The binder, an antibody Fv, covered a patch of the ribosome-associated translation inhibitor RaiA from Rehaibacterium terrae made of neighboring strands, their adjoining loops and one side of a helix. The surface mixed acidic and basic side chains with exposed valines and leucines. All structures and effects described here came from computation, not measurement, and real binding may differ.

The target sequence: MRIEVLSRTTQAGIDNVATVERRTRHLLDRLDDRIQRLEVQLVDENGPKGGVDRRCRVSAKLVDGEVLHAEARSELIPNAVDRAIRKLVRRITDLRGREIDSRRRAGGEAVAA

The starting Fv: VH: QVQLVQSGAEVKKPGSSVKVSCKASGGTVSNNALSWVRQAPGQGLEWMGWINPEMGRTNYAQKFQGRVIITADESSNTAYMELNSLKSEDTAVYYCAKRDSNDPNSFNPNPGNYKYIWGQGTMVTVSS VL: DIVLTQTPLSLPVSLGDQASISCRSSQSLDYGDGNTYLHWYLQKPGQSPKLLIYKVSNRVSGVPDRFSGSGSGTDFTLKISRVEAEDLGVYFCSQKNLIARYTFGAGTKLELK

Structure prediction before any mutation:
């Protein structure tokens, strides 16, 4: 899958971009054959109430052309990224059908058929 | 803006094969999954399969597994659907369809131009 | 595969009438991500299908507001508040998800009495 990380913050986001990309690839490792492209957008919000002011928005173009989105907020960028990606993973794994079952069969564990 | 232009009508005998082309203009054939759908005369729409050229993946409907081959040639910006062992029941209009290339990377959860672009259709007649 | 059952198969109307078309799926089309992947197409004679409404209720740009979609789970409805001559043709519901194959309803022919 192709991952693009976009930061709306200043130069301070450069190290975060590389870290976010590596963490994102790790969290999506089992879904690499399902996701064609992923966009991760990092937004630094100054919440008037303080505390929860980092937002992560993810958009995934899937292998069948469908686009899924997820979003999360946290005090820390890594936590916002983790939460957004885990929502995306949950949505993809909740999708059911022959492609997931076919992949398991093609993987050889149940391919007696 | 994206257009899909299909090859012309064909008349085939039972047992033969047909290969229908679908050329993209104003966009690429490879940026999204491309589906083939057919419609027998007076009947509904029947999905045959899709190809994702960028990922090198295909998915075929069970009914057509083993008879259909969907390919794409990025250099000519053209997708193909080949149907083998033709029967009279395969007489239909064959369509290609895909999402518009300018939409899928939007950060908008419900993009205002959720578009599928369809080719004009190709009539394939299988006469016994 | 998910079966979509449309009723009626033929819907004779006069211009200016309200029309209502039903689509029922054999399984829920709600996938836990807040989306429902049910779409409506119109096919006019001699033309390819044209998408009207995606994800239950969202009109494609340029589709008049006399078209509305509703429903959830397994039961969906397309309504036309005042039928015009350009609305005549065959209406299909369709469904798609990442791991299931695409399926279409059999169609509802909207025609003049």
């Amino acid at each position: 899958m192709r991952i693009e990380v976009l930061s709306r913050t200043t130069q301070a986001g450069i190290d975060n971009v590389a870290t976010v990309e590596r963490r994102t690839r790790h969290l999506l490792d089992r879904l690499d054959d399902r996701i064609q492209r992923l966009e991760v957008q990092l937004v630094d919000e100054n919440g008037p109430k303080g505390g929860v002011d980092r937002r992560c928005r993810v958009s995934a173009k899937l292998v069948d052309g469908e686009v899924l989105h997820a979003e999360a907020r946290s005090e820390l960028i890594p936590n916002a990224v983790d939460r957004a990606i885990r929502k995306l993973v949950r949505r993809i794994t909740d999708l059911r059908g022959r492609e997931i079952d076919s992949r398991r069969r093609a993987g050889g564990e149940a391919v007696a058929a | 803006q994206v257009q899909l232009v299909q090859s012309g009508a064909e008349v085939k005998k039972p047992g033969s094969s047909v290969k229908v082309s679908c050329k993209a203009s104003g966009g690429t054939v490879s940026n999204n999954a491309l589906s083939w759908v057919r419609q027998a005369p007076g009947q509904g729409l029947e999905w045959m399969g899709w190809i994702n050229p960028e990922m090198g993946r295909t998915n075929y409907a069970q009914k057509f597994q083993g008879r259909v081959i969907i390919t794409a040639d990025e250099s000519s910006n053209t997708a193909y659907m080949e149907l083998n062992s033709l029967k009279s029941e395969d007489t239909a209009v064959y369509y290609c369809a895909k999402r518009d290339s300018n939409d899928p990377n939007s950060f908008n959860p419900n993009p205002g131009n959720y578009k599928y672009i369809w080719g004009q259709g190709t009539m394939v007649t299988v006469s016994s | 595969d998910i079966v979509l059952t449309q009723t009626p198969l033929s819907l004779p109307v006069s211009l200016g009438d309200q029309a209502s078309i039903s689509c029922r799926s054999s399984q829920s089309l709600d996938y836990g991500d807040g989306n429902t992947y049910l779409h409506w197409y119109l096919q006019k004679p001699g033309q390819s299908p044209k998408l009207l409404i995606y994800k239950v209720s969202n009109r494609v740009s340029g589709v008049p507001d006399r078209f509305s979609g509703s429903g959830s789970g397994t039961d969906f409805t397309l309504k036309i508040s005042r039928v015009e001559a350009e609305d005549l043709g065959v209406y299909f519901c369709s469904q798609k998800n990442l791991i299931a194959r695409y399926t279409f309803g059999a169609g509802t022919k909207l025609e003049l009495k």

Numbering runs sequentially along each chain, not by an antibody scheme. Binder residues carry a VH or VL label, and unlabeled residues belong to the target. Each mutant was built on and compared with the parent sequence, meaning the best design up to that point.

Introducing VH R57Y + VH P109L + VL Y31R lowered the predicted affinity. In the parent, VH Arg57 had formed a salt bridge with Asp33 and leaned on Val63, VH Pro109 had touched His69, and VL Tyr31 had rested on Leu95 in the helix. The mutant yielded no reliable binding pose, so the damage could not be traced to one mutation.

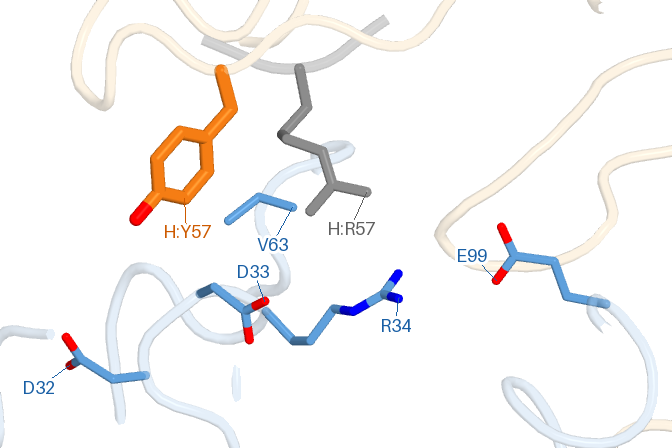
VH R57Y near Asp32, Asp33 and Val63, with the old side chain in gray, the new one in orange and target residues in blue. Only one of the repeated predictions is pictured each time, with dashes for its possible hydrogen bonds; the discussion ignores those that don't recur across predictions.

For VH P109R + VL Y37L, the computed verdict was neutral for binding. VH Arg109 traded the proline's contact with His69 for a salt bridge to Glu39, while VL Leu37 lay against Glu66 as the tyrosine had. The pose shifted and VL Leu98 left Leu95, so gains and losses may have canceled. The parent was kept.

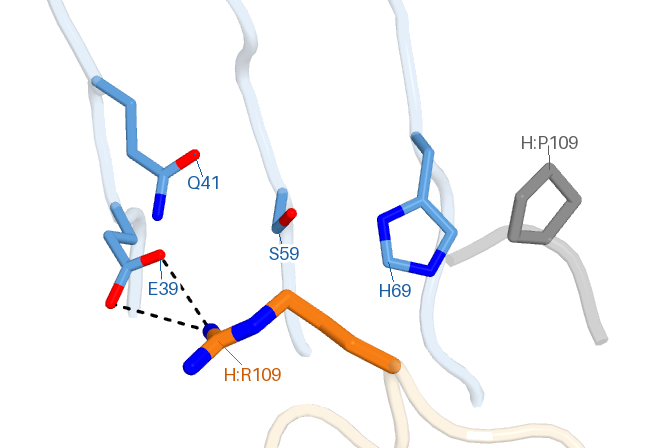
VH P109R with Glu39 and His69, the old binder overlaid on the new pose.

The mutant VH N31D + VH S101D + VL I99V behaved like its parent in the prediction. VH Asp101 paired with Lys61, where serine had made no lasting contact. VH Asp31 kept a backbone hydrogen bond to Lys61 and added one to Gln36, and VL Val99 settled against Glu99. However, VH Asn32 lost its bond to Lys61, and the set was not carried forward.

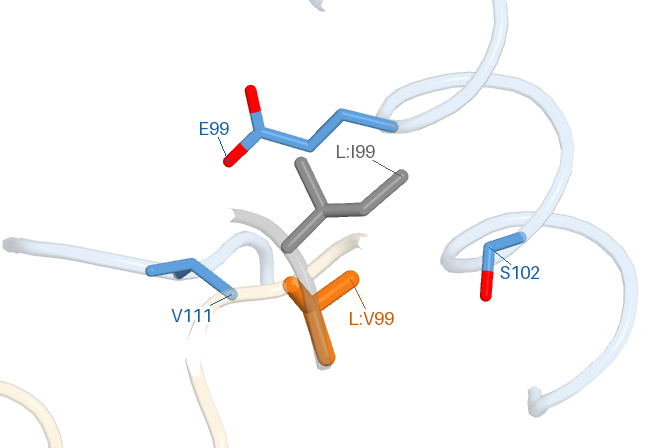
VL I99V beside Glu99, the old binder overlaid on the new pose.

Putting in VH N52I + VH P104D + VL R101W weakened the modelled binding. VH Asn52 had hydrogen-bonded to Gln36 and the Val63 backbone, which an isoleucine side chain cannot do, while the other two positions had made little or no contact. No dependable pose emerged, leaving the cause unresolved.

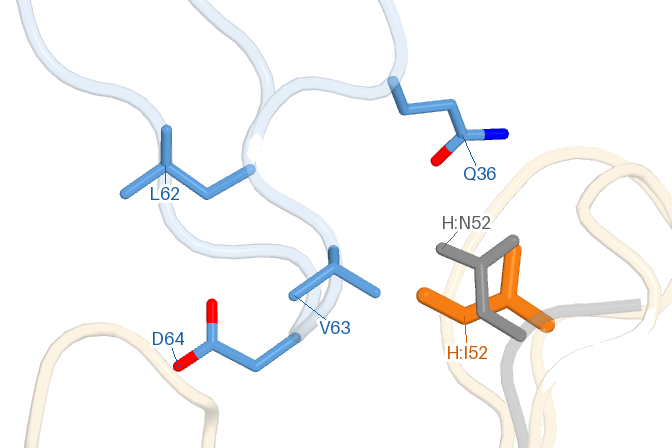
VH N52I near Gln36 and Val63, the mutant overlaid on the parent's pose.

With VH A33L + VH S106T + VL K96L, the expected effect was neutral. VH Leu33 extended the alanine's contact from Asp64 to Val63, including a backbone hydrogen bond, and VH Thr106 only grazed Val67. VL Leu96 gave up the lysine's salt bridges to Asp64 and Glu66. New contacts in a shifted pose, such as VL Leu98 against Ile92, perhaps compensated, and the parent stayed.

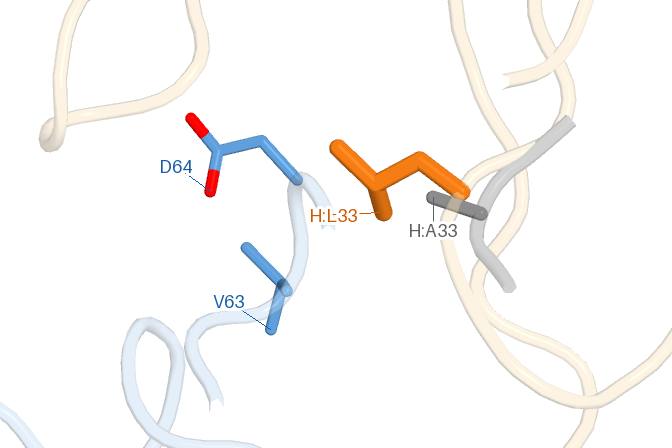
VH A33L with Val63 and Asp64, the old binder overlaid on the new pose.

The mutant VH N52L + VH R57K + VH S101D came out as an improved binder in the prediction and became the parent sequence. In CDR-H2, VH Leu52 replaced the asparagine's hydrogen bonds with packing against Gln36 and Val63, and VH Lys57 paired with Asp32 where arginine had paired with Asp33. VH Asp101 again reached Lys61, and the pose shifted so that the VH Ala33 backbone bonded to Val63. Since VH S101D had already appeared in a neutral mutant, the CDR-H2 pair plausibly contributed, though neither was tested alone.

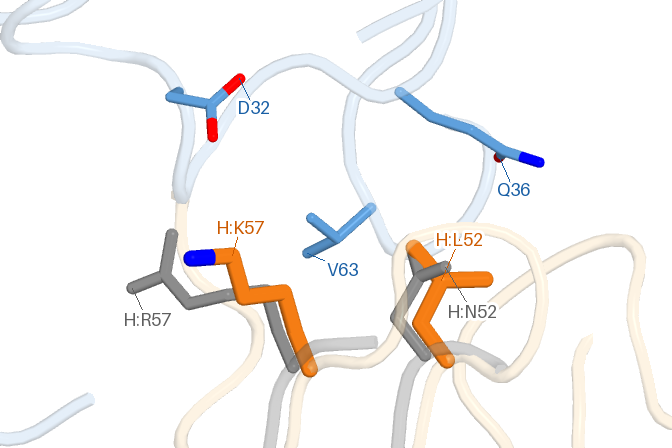
VH N52L + VH R57K with Asp32, Gln36 and Val63, the old binder overlaid on the new pose.

Introducing VH N105T + VL Y31F left the predicted affinity about where it was, and neither was retained. VH Thr105 brushed Arg37 and Lys61 just as the asparagine had. VL Phe31 stayed on Leu95 and also touched Asp94, suggesting that the tyrosine hydroxyl was dispensable.

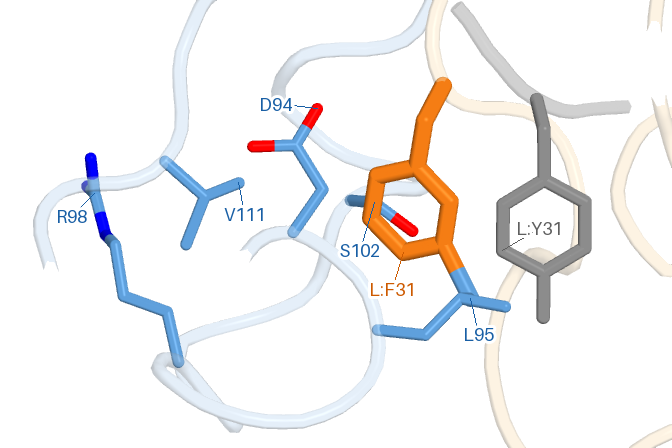
VL Y31F with Asp94 and Leu95.

VL Y31F + VL D33T was likewise computed to be neutral, so the parent stood. The phenylalanine again held Leu95, whereas VL Thr33 lost the aspartate's contact with Leu68 and only skimmed Arg91. Contacts around Gln36 were reshuffled across the interface, with no net benefit.

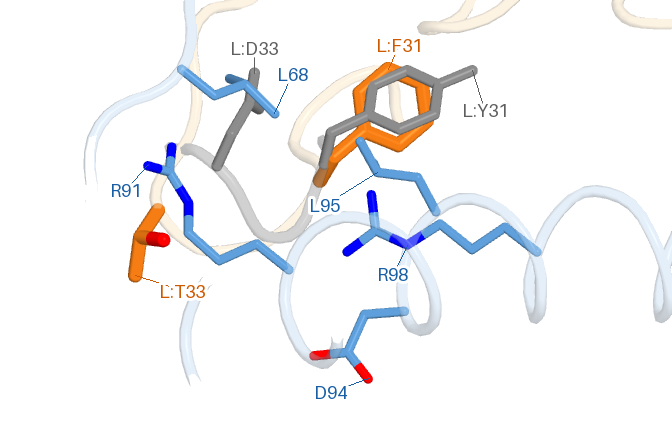
VL Y31F + VL D33T with Leu68, Arg91 and Leu95.

The mutant VH M55Q + VL I99G was predicted to bind better and took over as parent. Methionine had packed against Ile35 and Gln36, whereas VH Gln55 hydrogen-bonded to the Gln36 backbone, a natural job for an amide beside an exposed main chain. VL Gly99 gave up the isoleucine's packing on Arg34, and VH Lys57 gained a bond to the Asp32 backbone. The new hydrogen bonds, the removal of bulk, or both could have helped.

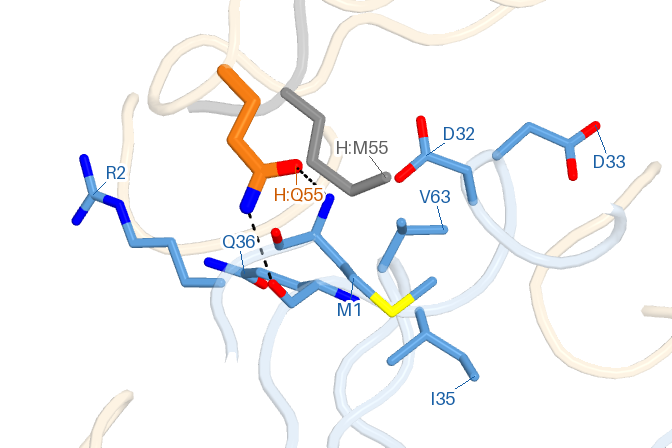
VH M55Q with Met1, Ile35 and Gln36.

Adding VH R99Y + VH P109Y reduced the expected affinity. VH Tyr99 still lay against Gly65 but could not reproduce the arginine's salt bridge to Glu66. VH Tyr109 found no steady partner, where proline had touched His69. Two rings had gone in without making new contacts, and either loss could have mattered.

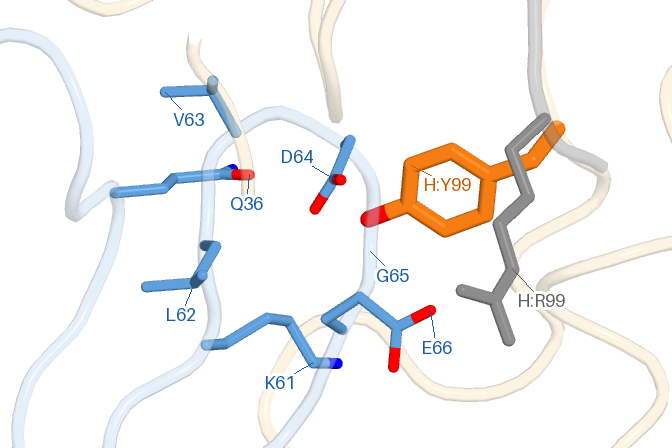
VH R99Y with Asp64, Gly65 and Glu66.

For VH K57G + VH D103N, the modelled verdict was strongly destabilizing for binding. Glycine removed both the salt bridge and the hydrogen bond that VH Lys57 had made with Asp32. VH Asn103 preserved the aspartate's backbone bond to Lys61. That made the missing lysine the likelier cause, although the lost charge at VH 103 could also have counted.

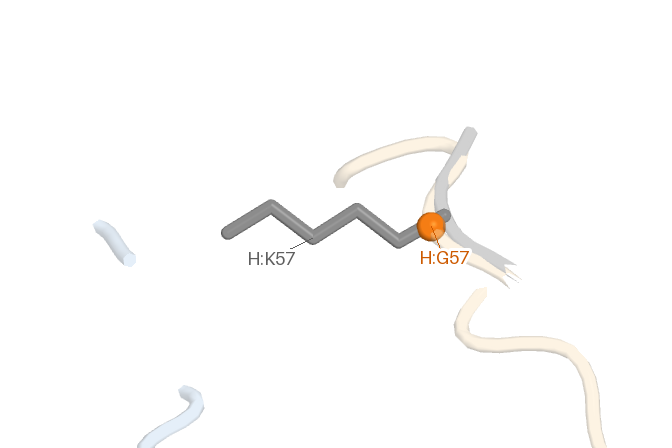
VH K57G, the old binder overlaid on the new pose, with no target residue near enough to draw.

The mutant VH R99L + VL S28R + VL G99Q matched its parent in predicted binding and was set aside. VH Leu99 lost the Glu66 salt bridge, and VL Arg28 lost the serine's contacts with Arg96 and Arg98. VL Gln99, in contrast, hydrogen-bonded to Asp33 and packed against Arg34, possibly making up the difference. The VH Arg99 salt bridge was evidently not indispensable in this combination.

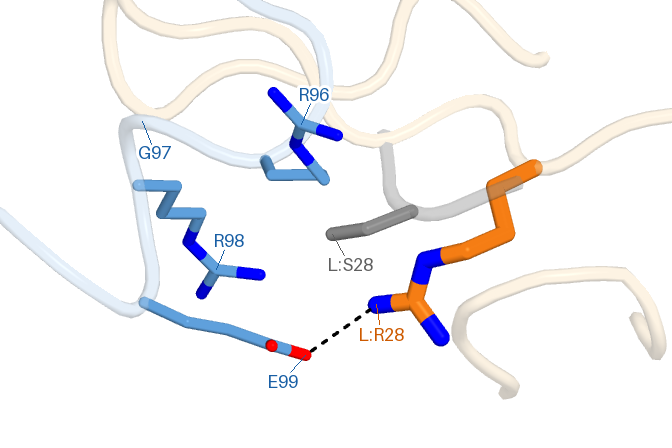
VL S28R with Arg96, Arg98 and Glu99.

Introducing VL Y31G + VL K55Y sharply lowered the predicted affinity. VL Tyr31 had covered Ile92 and Leu95, which glycine left bare, and the neighboring CDR-L1 backbone lost its bonds to Asp94 and Arg96. VL Tyr55 exchanged a salt bridge with Glu66 for a hydrogen bond and packing, while VH Tyr114 let go of that glutamate. Two sites were disturbed at once, so the blame could not be divided.

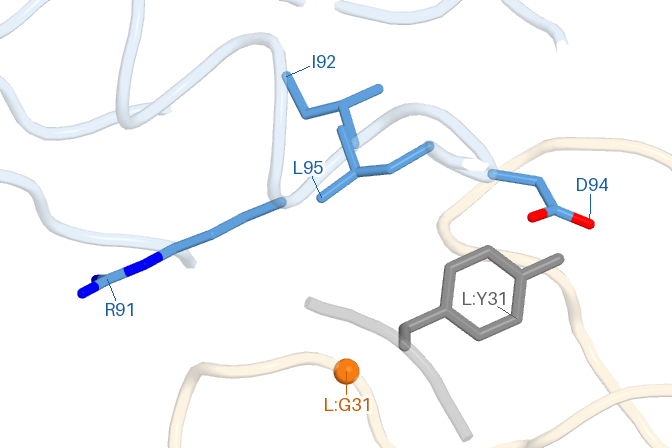
VL Y31G with Arg91, Ile92 and Leu95.

With VH S106N + VL D30L, the computed effect was stabilizing for binding, and this became the parent sequence. VH Asn106 kept the serine's backbone bond to Lys61, while VL Leu30 lost the aspartate's backbone bond to Arg96 and scarcely reached Leu95. Those contacts did not explain the gain. It may have been indirect, since VH Pro104 now packed against Arg37, VH Pro109 against Val67 and VH Glu54 against Gln36.

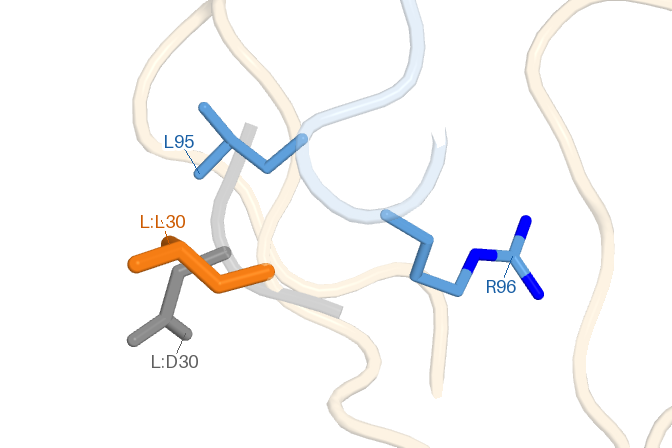
VL D30L with Leu95 and Arg96.

The mutant VH Q55L + VL Y31D behaved as a badly compromised binder in the prediction. VH Leu55 touched Met1 and Gln36 but could not make the glutamine's hydrogen bonds to their backbones. VL Asp31 gained a salt bridge to Arg96, where tyrosine had by then made only light contact, but VL Asp33 lost its backbone bond to Arg91. The new ion pair apparently could not offset the lost hydrogen bonds or the missing ring.

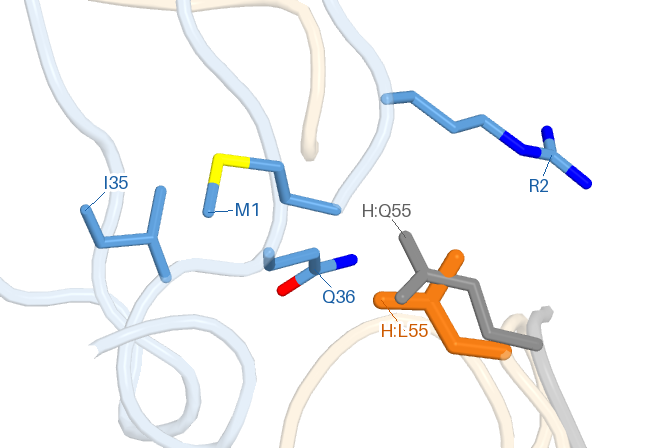
VH Q55L with Met1, Ile35 and Gln36.

Putting in VH R99Y + VL L98V cut the expected affinity steeply. VH Tyr99 sat on Gly65 without the arginine's links to Glu66 and the Asp64 backbone, and VH Glu54 came away from Gln36. VL Val98 still touched Leu62 and Ile92, though perhaps less snugly than leucine. Both mutants carrying VH Tyr99 had declined while the one with leucine had not, hinting that the ring fitted poorly there.

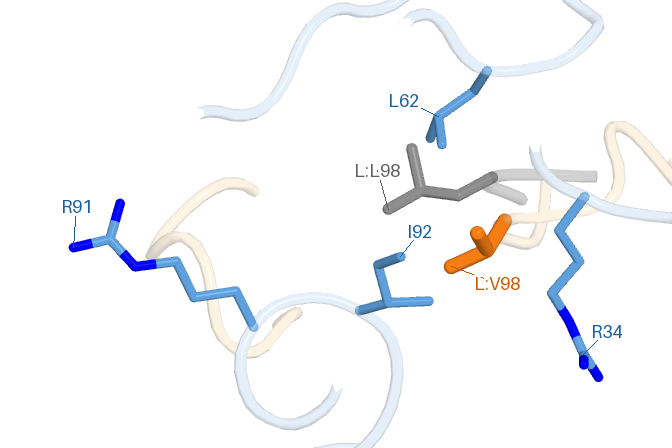
VL L98V with Leu62 and Ile92.

For VH E54W + VH R99P, the predicted outcome was heavily destabilizing, with no trustworthy pose. VH Glu54 had bridged Arg2 and Arg37 and hydrogen-bonded to Gln36, a basic site ill suited to tryptophan. Proline removed the VH Arg99 links to Asp64 and Glu66 and may have distorted the base of CDR-H3. Either change could have been responsible.

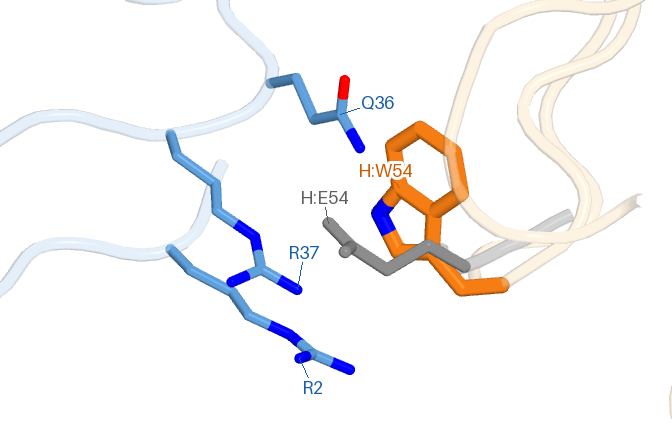
VH E54W near Arg2, Gln36 and Arg37, the mutant overlaid on the parent's pose.

The best design overall carried VH N52L + VH M55Q + VH R57K + VH S101D + VH S106N + VL D30L + VL I99G. It was predicted to bind far better than the starting Fv, with moderate confidence in the modelled interface.

Its sequence: VH: QVQLVQSGAEVKKPGSSVKVSCKASGGTVSNNALSWVRQAPGQGLEWMGWILPEQGKTNYAQKFQGRVIITADESSNTAYMELNSLKSEDTAVYYCAKRDDNDPNNFNPNPGNYKYIWGQGTMVTVSS VL: DIVLTQTPLSLPVSLGDQASISCRSSQSLLYGDGNTYLHWYLQKPGQSPKLLIYKVSNRVSGVPDRFSGSGSGTDFTLKISRVEAEDLGVYFCSQKNLGARYTFGAGTKLELK

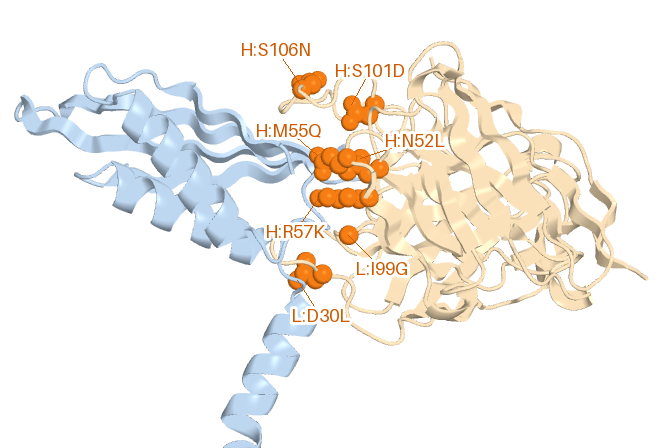
The final complex, with the target in pale blue, the binder in pale orange and side chains that differ from the start as orange spheres.

Taken together, the predictions favored matching this surface charge by charge, although no mutation was tested alone. On the basic side, that meant acids at VH 54 for Arg2 and Arg37 and at VH 101 for Lys61. On the acidic side, it meant lysine at VH 57 for Asp32, with VH Arg99, VL Lys55 and VL Lys96 around Asp64 and Glu66. VH 55 did best with an amide that could bond to the Met1 and Gln36 backbones.

The favored nonpolar contacts were VH Leu52 against Gln36, VH Trp50 on Val63, VL Leu98 on Leu62 and Ile92, and VH Phe107, never varied, across the strands from Arg37 to Val67. Beside the helix, VL 31 did best with an aromatic ring, either tyrosine or phenylalanine.

The changes to avoid, judging from the mutants predicted to bind worse, were glycine or a charged residue at VL 31, glycine or tyrosine at VH 57, tyrosine or proline at VH 99, tryptophan at VH 54, isoleucine at VH 52 and leucine at VH 55. An extra salt bridge was no guarantee of a predicted gain, particularly when it came at the cost of existing packing or backbone hydrogen bonds.